# Nanobody replacements against an Actinomycetes DinB family protein

The target was a DinB family protein from Actinomycetes: MLARDDVAVRPAPAVWSPLEYACHVRDVFVVFADRATLMLTEDGPRFADWDQDAAAIAGRYWEQDPHRVAEELAEQGSHLSAVFAAVPPQSWARTGLRSNGSSFTVDSLGRYLLHDVVHHVADVSG

The starting nanobody, numbered sequentially: QVQLVESGGGLVQPGRSLRLSCAASGYPFKFFAAAWYRQAPGKQRELVASITSSGSTTYADSVKGRFTISRDNGKNTVYLQMNSLKPEDTAVYYCNVAGLSYWGQGTQVTVSS

This is the structural model for those sequences.
């Protein structure tokens, strides 16, 4: 994915490039690992909305170094995986609250993440 | 819970300096870009300076050469060094960290003789 010559080229104006998607997935891993960790250590933490488009613009995803992004993506993916691998059986039901007050669990967070990441990988692979 | 706390504002004479601080907590700060915005009475909030997680910076034209943004990831803090202050720099200054829709109370900077 990040080894292609056109990694920073958007396939359409409203569709992220492979580089931008890789930056996005890296940052999703960071946010979800943080949320999972807080749900495991605090009772019912409440999370503000995370604005992925604002993060992409402020982070200048289109100009990040593809090789460094690949390293960071692998590092954050391994960290997130380790967080979920360490979840005690009784803690999968621990909850967090979205900004609208609705609840989710450590388990549903993990399942949502897997669905979202798998779905978007097809968009960046040519 | 996420908190952003701005400090360091005050009343100063033109030509003087101030250093603003923004302490972030409850968010994985070191992984995200940070920025300073300002809002004068009756005006829209405008970007003053930004810094990426890797340290790359940008500045509004009106502050280039006078203001410097920096960060200390160990303290989850972003700074704005403001030199050669002018009356037009008078505003409430707000920090932001990329991805957050949360804004703090801000810190007032007033430049007046």
């Amino acid at each position: 994915m990040l080894a292609r010559d056109d990694v920073a080229v958007r396939p359409a104006p409203a569709v992220w490039s492979p580089l931008e998607y890789a930056c996005h997935v890296r940052d999703v891993f960071v946010v979800f690992a943080d949320r999972a960790t807080l749900m495991l250590t605090e009772d019912g933490p409440r999370f503000a909305d995370w604005d992925q488009d604002a993060a992409a613009i402020a982070g200048r995803y289109w100009e990040q170094d593809p090789h460094r992004v690949a390293e960071e993506l692998a590092e954050q993916g391994s960290h997130l995986s380790a967080v979920f691998a360490a979840v005690p059986p009784q803690s999968w039901a621990r909850t967090g609250l979205r900004s609208n007050g609705s609840s989710f669990t450590v388990d549903s967070l993990g399942r949502y993440l897997l669905h979202d990441v798998v779905h978007h990988v097809a968009d960046v692979s040519g | 819970q996420v908190q952003l706390v701005e400090s360091g504002g005050g009343l100063v004479q033109p030509g003087r300096s101030l250093r603003l601080s923004c302490a972030a907590s409850g968010y994985p700060f070191k992984f995200f870009a940070a920025a300073w915005y300002r809002q004068a009475p009756g005006k829209q909030r405008e970007l003053v300076a930004s810094i990426t997680s890797s340290g790359s910076t940008t500045y509004a034209d009106s502050v280039k050469g006078r203001f410097t943004i920096s960060r200390d990831n160990g303290k989850n803090t972003v700074y704005l060094q403001m030199n050669s202050l002018k009356p037009e720099d008078t505003a409430v200054y707000y920090c932001n960290v990329a991805g957050l829709s949360y804004w703090g109370q801000g810190t007032q900077v007033t430049v007046s003789s």

All structures and binding outcomes here were computed predictions, not measurements.

## Mutant 1

With phenylalanine 31 to tyrosine (CDR1) and serine 56 to glycine (CDR2), the nanobody was predicted to perform worse than the template, the best design so far. Phe31 had rested against target Val30 and Gln76, while Ser56 had no stable contact. The mutant could not be placed reliably, leaving the cause open.

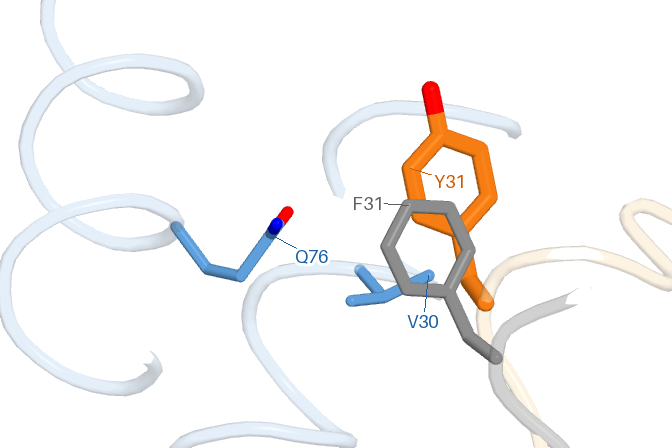
Phenylalanine 31 to tyrosine beside Val30 and Gln76, with the old side chain gray, the new one orange and target residues blue. Only one of the repeated predictions is pictured each time, with dashes for its possible hydrogen bonds; the text goes by what most predictions agree on, which may be fewer bonds.

## Mutant 2

The mutant carrying tyrosine 27 to arginine (CDR1) and leucine 100 to phenylalanine (CDR3) was expected to bind more avidly, and became the template. Tyr27 had leaned on and hydrogen-bonded to target Trp50, whereas Arg27 hydrogen-bonded to target Gln76 and lay against His79. Leu100 had only grazed target Asp49, but Phe100 took over Trp50, plausibly a good aromatic pairing.

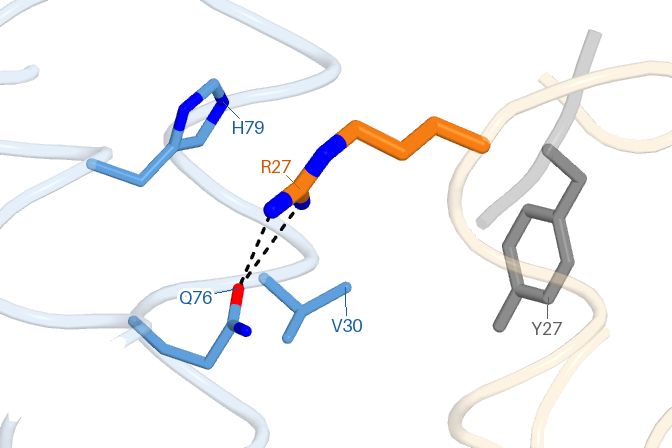
Tyrosine 27 to arginine, with target Val30, Gln76 and His79.

## Mutant 3

Taken together, threonine 52 to valine (CDR2) and glycine 99 to serine (CDR3) gave much weaker predicted binding. Val52 still touched target Gly59 and Arg60. Ser99 kept the backbone hydrogen bond to target Asp51 and added contact with Ala54 and Ala55. Binder Gln1 lost target Arg46 and Phe47, so the added side chain may have shifted the fit.

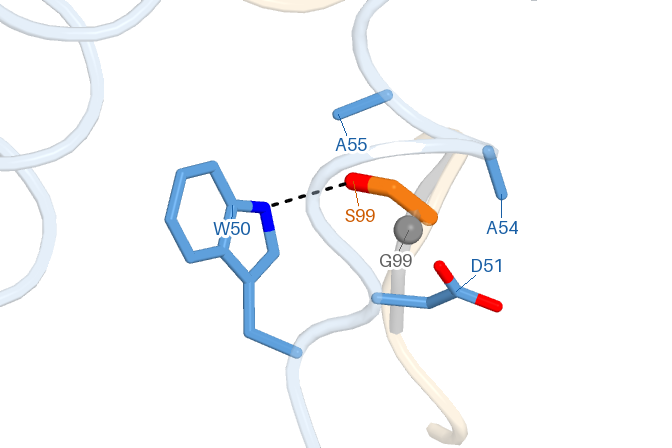
Glycine 99 to serine, with target Trp50, Asp51, Ala54 and Ala55.

## Mutant 4

Given arginine 27 to leucine and alanine 98 to aspartate (CDR3), the model expected greatly diminished binding. No credible complex emerged. Leucine could not supply arginine's hydrogen bond to target Gln76, and aspartate may have brought an unwelcome charge to where Ala98 had brushed target Trp50, Ala55 and Ala58.

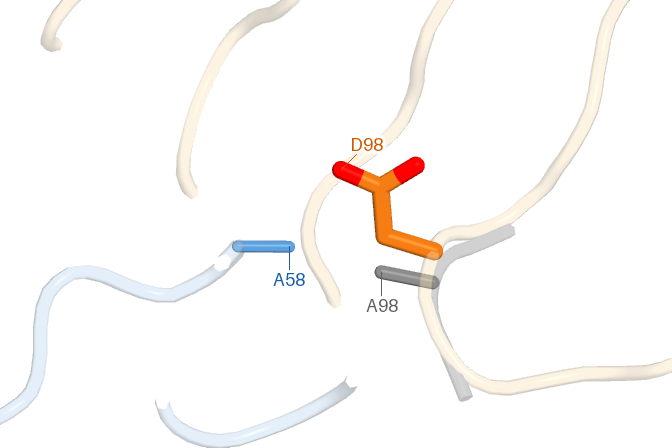
Alanine 98 to aspartate, with target Ala58.

## Mutant 5

Changing phenylalanine 32 to threonine (CDR1) and phenylalanine 100 to isoleucine was expected to lower affinity sharply. Phe32 had covered target Asp27, Val30, Val31 and Trp50, and Phe100 also met Trp50. The mutant's position was uncertain, but removing both rings may have left that largely hydrophobic patch poorly covered.

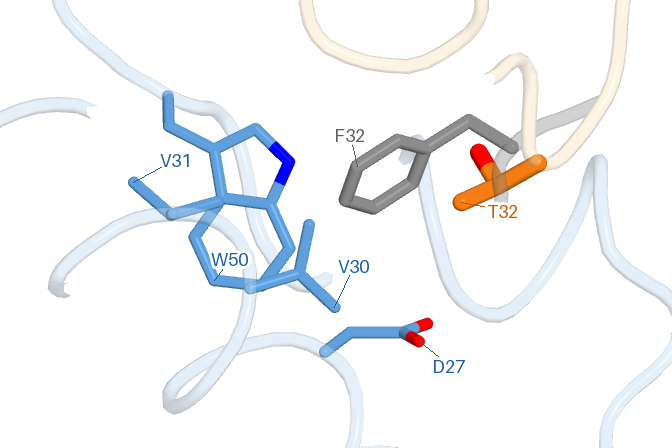
Phenylalanine 32 to threonine, with target Asp27, Val30, Val31 and Trp50.

## Mutant 6

With phenylalanine 32 to leucine and serine 54 to arginine (CDR2) installed, the model forecast a far inferior binder. Leucine kept position 32 hydrophobic but changed its shape. Ser54 had skimmed target Arg68, so charge repulsion was conceivable, though no trustworthy structure was available to check.

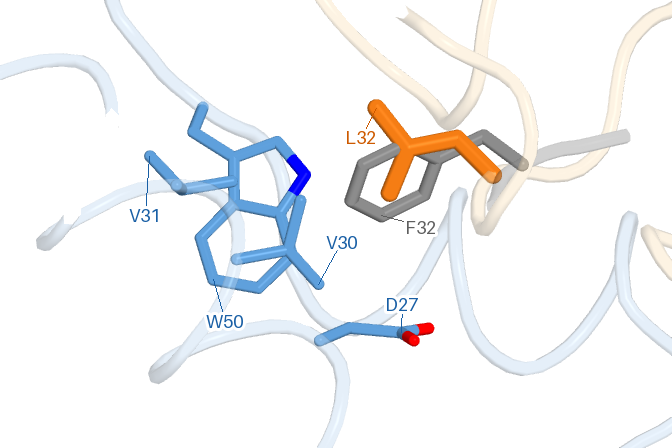
Phenylalanine 32 to leucine, with target Asp27, Val30, Val31 and Trp50.

## Mutant 7

The form with proline 28 to isoleucine (CDR1) and tyrosine 102 to leucine (CDR3) performed better in the predictions and became the template. Pro28 had touched target Asp34, and Ile28 also reached Val30. Leu102 settled against target Ala48, where tyrosine had lacked a lasting contact, and binder Ser101 gained a backbone hydrogen bond to target Asp49. Both aliphatic side chains seemed to suit their small nonpolar partners.

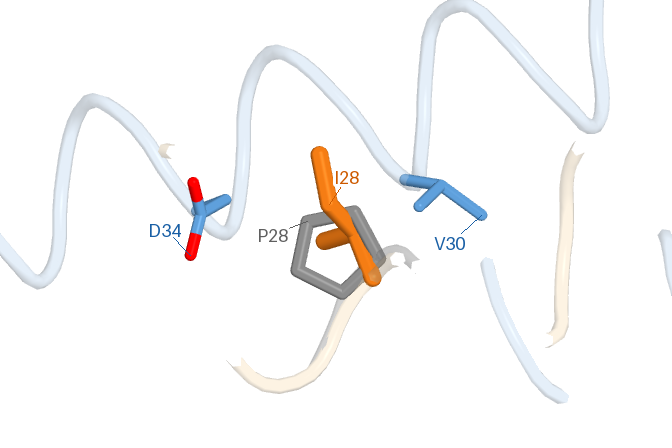
Proline 28 to isoleucine, with target Val30 and Asp34.

## Mutant 8

The mutant with threonine 52 to tyrosine and serine 56 to asparagine was predicted to bind far less avidly. Tyr52 touched target Gly59 and Arg60, as threonine had, while Asn56 lost serine's faint contact with target Arg60 and Glu63. These small differences did not explain the drop.

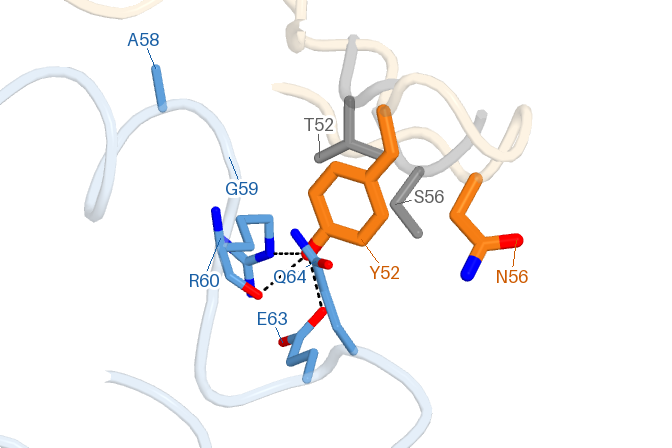
Threonine 52 to tyrosine and serine 56 to asparagine, with target Gly59, Arg60 and Glu63.

## Mutant 9

Together, isoleucine 28 to valine and alanine 98 to leucine gave much looser modelled binding. The shorter Val28 kept target Asp34 but lost Val30. Leu98 pressed against target Ala58, where alanine had made only light contact, and its bulk may have held the loop away.

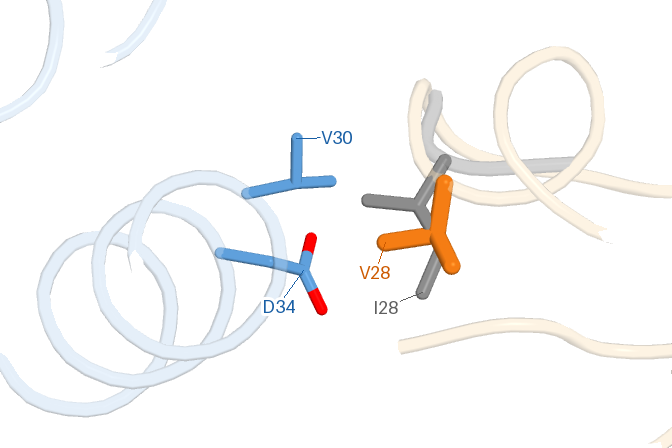
Isoleucine 28 to valine, with target Val30 and Asp34.

## Mutant 10

Given alanine 98 to tyrosine and leucine 102 to valine, the model expected binding to fall steeply. Tyr98 lay against target Ala58, Val102 scarcely reached target Ala48, and binder Ser101 lost its backbone bond to target Asp49. More bulk at 98, less reach at 102, or both may have unseated CDR3.

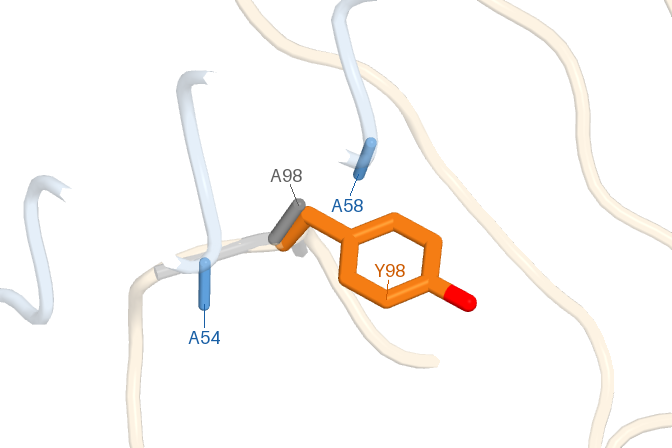
Alanine 98 to tyrosine, with target Ala54 and Ala58.

## Mutant 11

Introducing phenylalanine 32 to tyrosine and alanine 98 to proline was expected to reduce affinity greatly. Tyr32 kept target Val30 and hydrogen-bonded to Asp34, but left Asp27, Val31 and Trp50. Pro98 met target Ala58 and made a backbone hydrogen bond to Trp50. The new bonds apparently did not compensate, and binder Gln1 and Ile28 lost their hold on target Asp34.

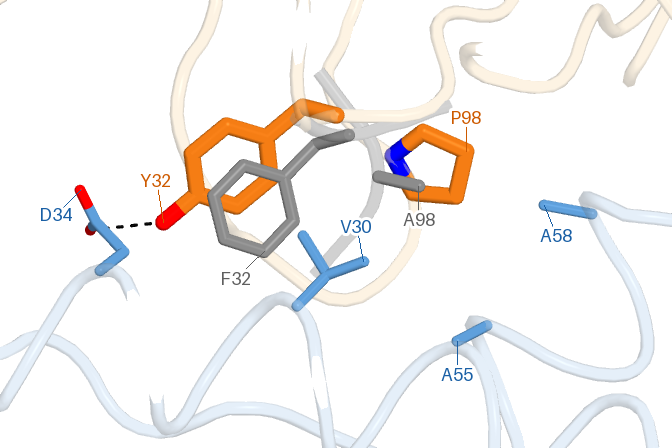
Phenylalanine 32 to tyrosine and alanine 98 to proline, with target Val30, Asp34, Ala55 and Ala58.

## Mutant 12

With phenylalanine 32 to alanine and serine 101 to aspartate (CDR3) installed, the nanobody was predicted to be a superior binder, and became the template. Ala32 made no stable contact, and Asp101 only brushed target Ala48 and Asp49, losing serine's backbone bond.

The gain seemed to come from their neighbours. Binder Arg27 now lay across target Val30 and Asp34, forming a backbone hydrogen bond and a salt bridge with the latter. Binder Ile28 left Asp34 and, with Phe100, covered Phe32's former patch. Alanine may have made room that threonine, leucine and tyrosine had not, though Asp101 could also have contributed.

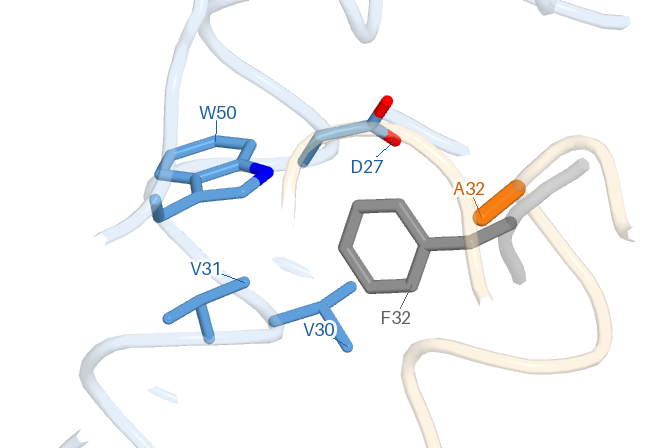
Phenylalanine 32 to alanine, with target Asp27, Val30, Val31 and Trp50.

## Mutant 13

The form with arginine 27 to tyrosine and isoleucine 28 to proline performed far worse in the model. It had no dependable binding orientation. Restoring these starting residues removed the charge paired with target Asp34 and the side chain covering target Asp27, Val30 and Val31, which probably mattered more without binder Phe32.

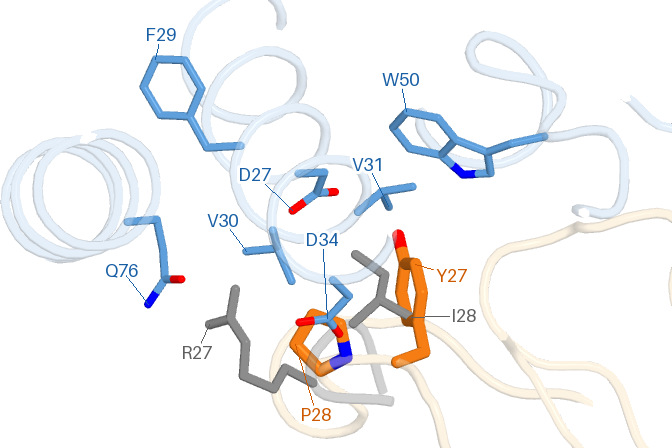
Arginine 27 to tyrosine and isoleucine 28 to proline, with target Asp27, Val30, Val31 and Asp34.

## Mutant 14

The mutant with arginine 27 to tyrosine and threonine 52 to serine was expected to bind much less avidly. Tyr27 touched target Val30 and Gln76 and kept the backbone bond to Asp34, but lost the salt bridge and side-chain hydrogen bonds. Ser52 let go of target Gly59 and Arg60, and binder Ser56 and Thr58 also lost Arg60, suggesting that CDR2 had loosened.

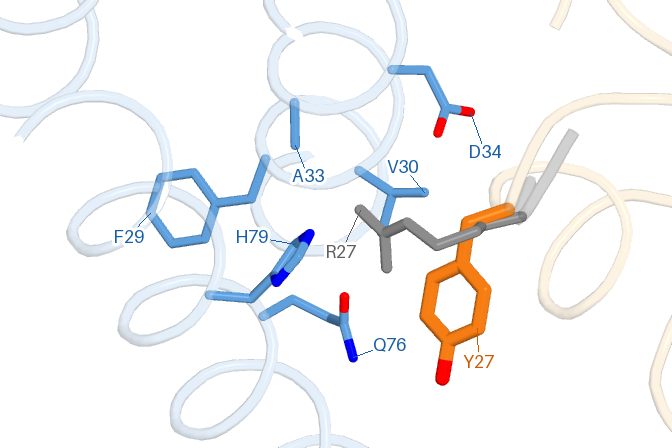
Arginine 27 to tyrosine, with target Val30, Asp34, Gln76 and His79.

## Mutant 15

Combined, isoleucine 28 to alanine and phenylalanine 31 to arginine gave far less tight predicted binding. Ala28 only skimmed target Val30 and Asp34. Phe31 had spanned target Arg26, Val30, Glu72 and Gln76, but Arg31 kept just Val30, which binder Arg27 lost. Poorer hydrophobic coverage of this helix was a likely cause.

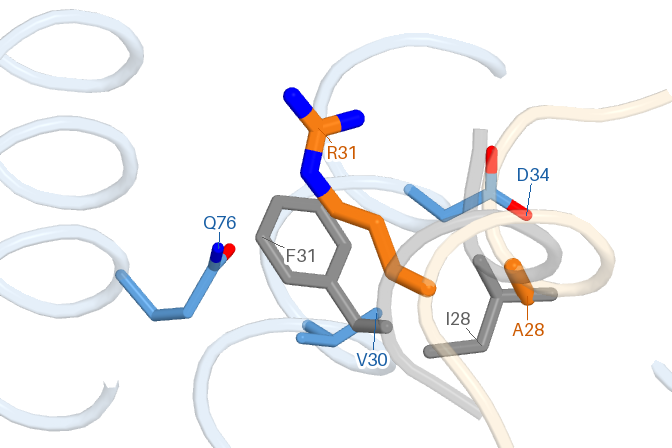
Isoleucine 28 to alanine and phenylalanine 31 to arginine, with target Val30, Asp34 and Gln76.

## Mutant 16

Given arginine 27 to tyrosine and glycine 99 to isoleucine, the model expected severely diminished binding. It found no convincing arrangement. Tyrosine could not form the salt bridge to target Asp34, and branched isoleucine may have crowded the backbone's approach to target Asp51.

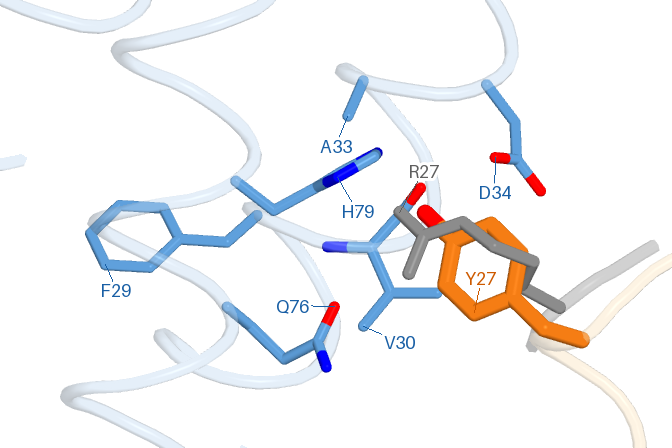
Arginine 27 to tyrosine, with target Val30, Asp34, Gln76 and His79.

## Mutant 17

Changing arginine 27 to serine and phenylalanine 100 to arginine was expected to lower affinity substantially. Ser27 hydrogen-bonded to target Asp34 but lacked the charge for a salt bridge and the reach for Gln76 and His79. Arg100 kept target Trp50 but lost Val31, presumably a poor partner for a charged group. Binder Leu102 also left target Ala48.

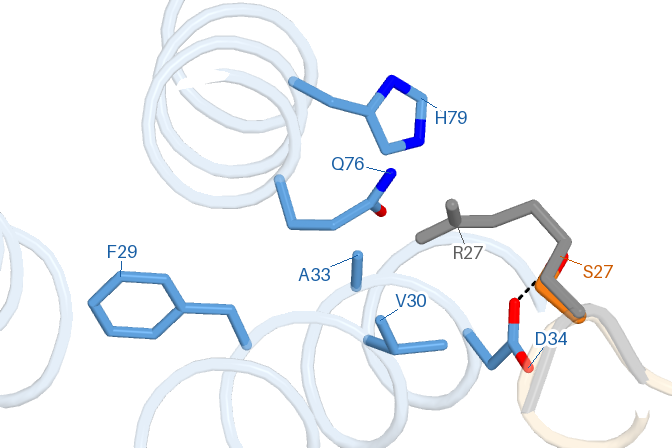
Arginine 27 to serine, with target Val30, Asp34, Gln76 and His79.

## What the target wants from a binder

Mutant 12 was the best design overall, with a confidently modelled interface and far better predicted binding than the start. It carried the replacements from mutants 2, 7 and 12: Arg27, Ile28, Ala32, Phe100, Asp101 and Leu102.

Its sequence: QVQLVESGGGLVQPGRSLRLSCAASGRIFKFAAAAWYRQAPGKQRELVASITSSGSTTYADSVKGRFTISRDNGKNTVYLQMNSLKPEDTAVYYCNVAGFDLWGQGTQVTVSS

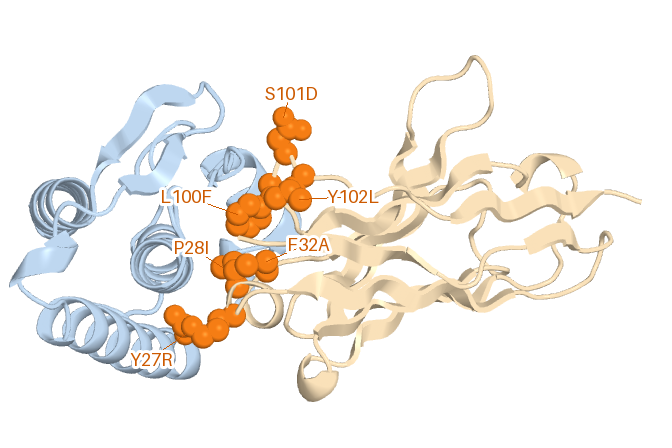
The final complex, with the target pale blue, the binder pale orange and side chains differing from the start as orange spheres.

Replacements always came in pairs, so individual preferences remained inferences. The predictions favored a long, positive side chain at binder position 27, linking target Asp34, Gln76 and His79. They favored hydrophobic cover for target Val30, Val31 and Trp50 from binder Ile28, Phe31 and Phe100, with a small Ala32 alongside. In CDR3, they favored Gly99 bonding to the backbone of target Asp51 and Leu102 reaching target Ala48. In CDR2, binder Thr52, Ser56, Thr57 and Thr58 gathered around target Arg60.

The predictions argued against enlarging binder Ala98 or Gly99, shortening Ile28 or Leu102, changing Thr52, giving up Arg27, or putting arginine in place of Phe31 or Phe100.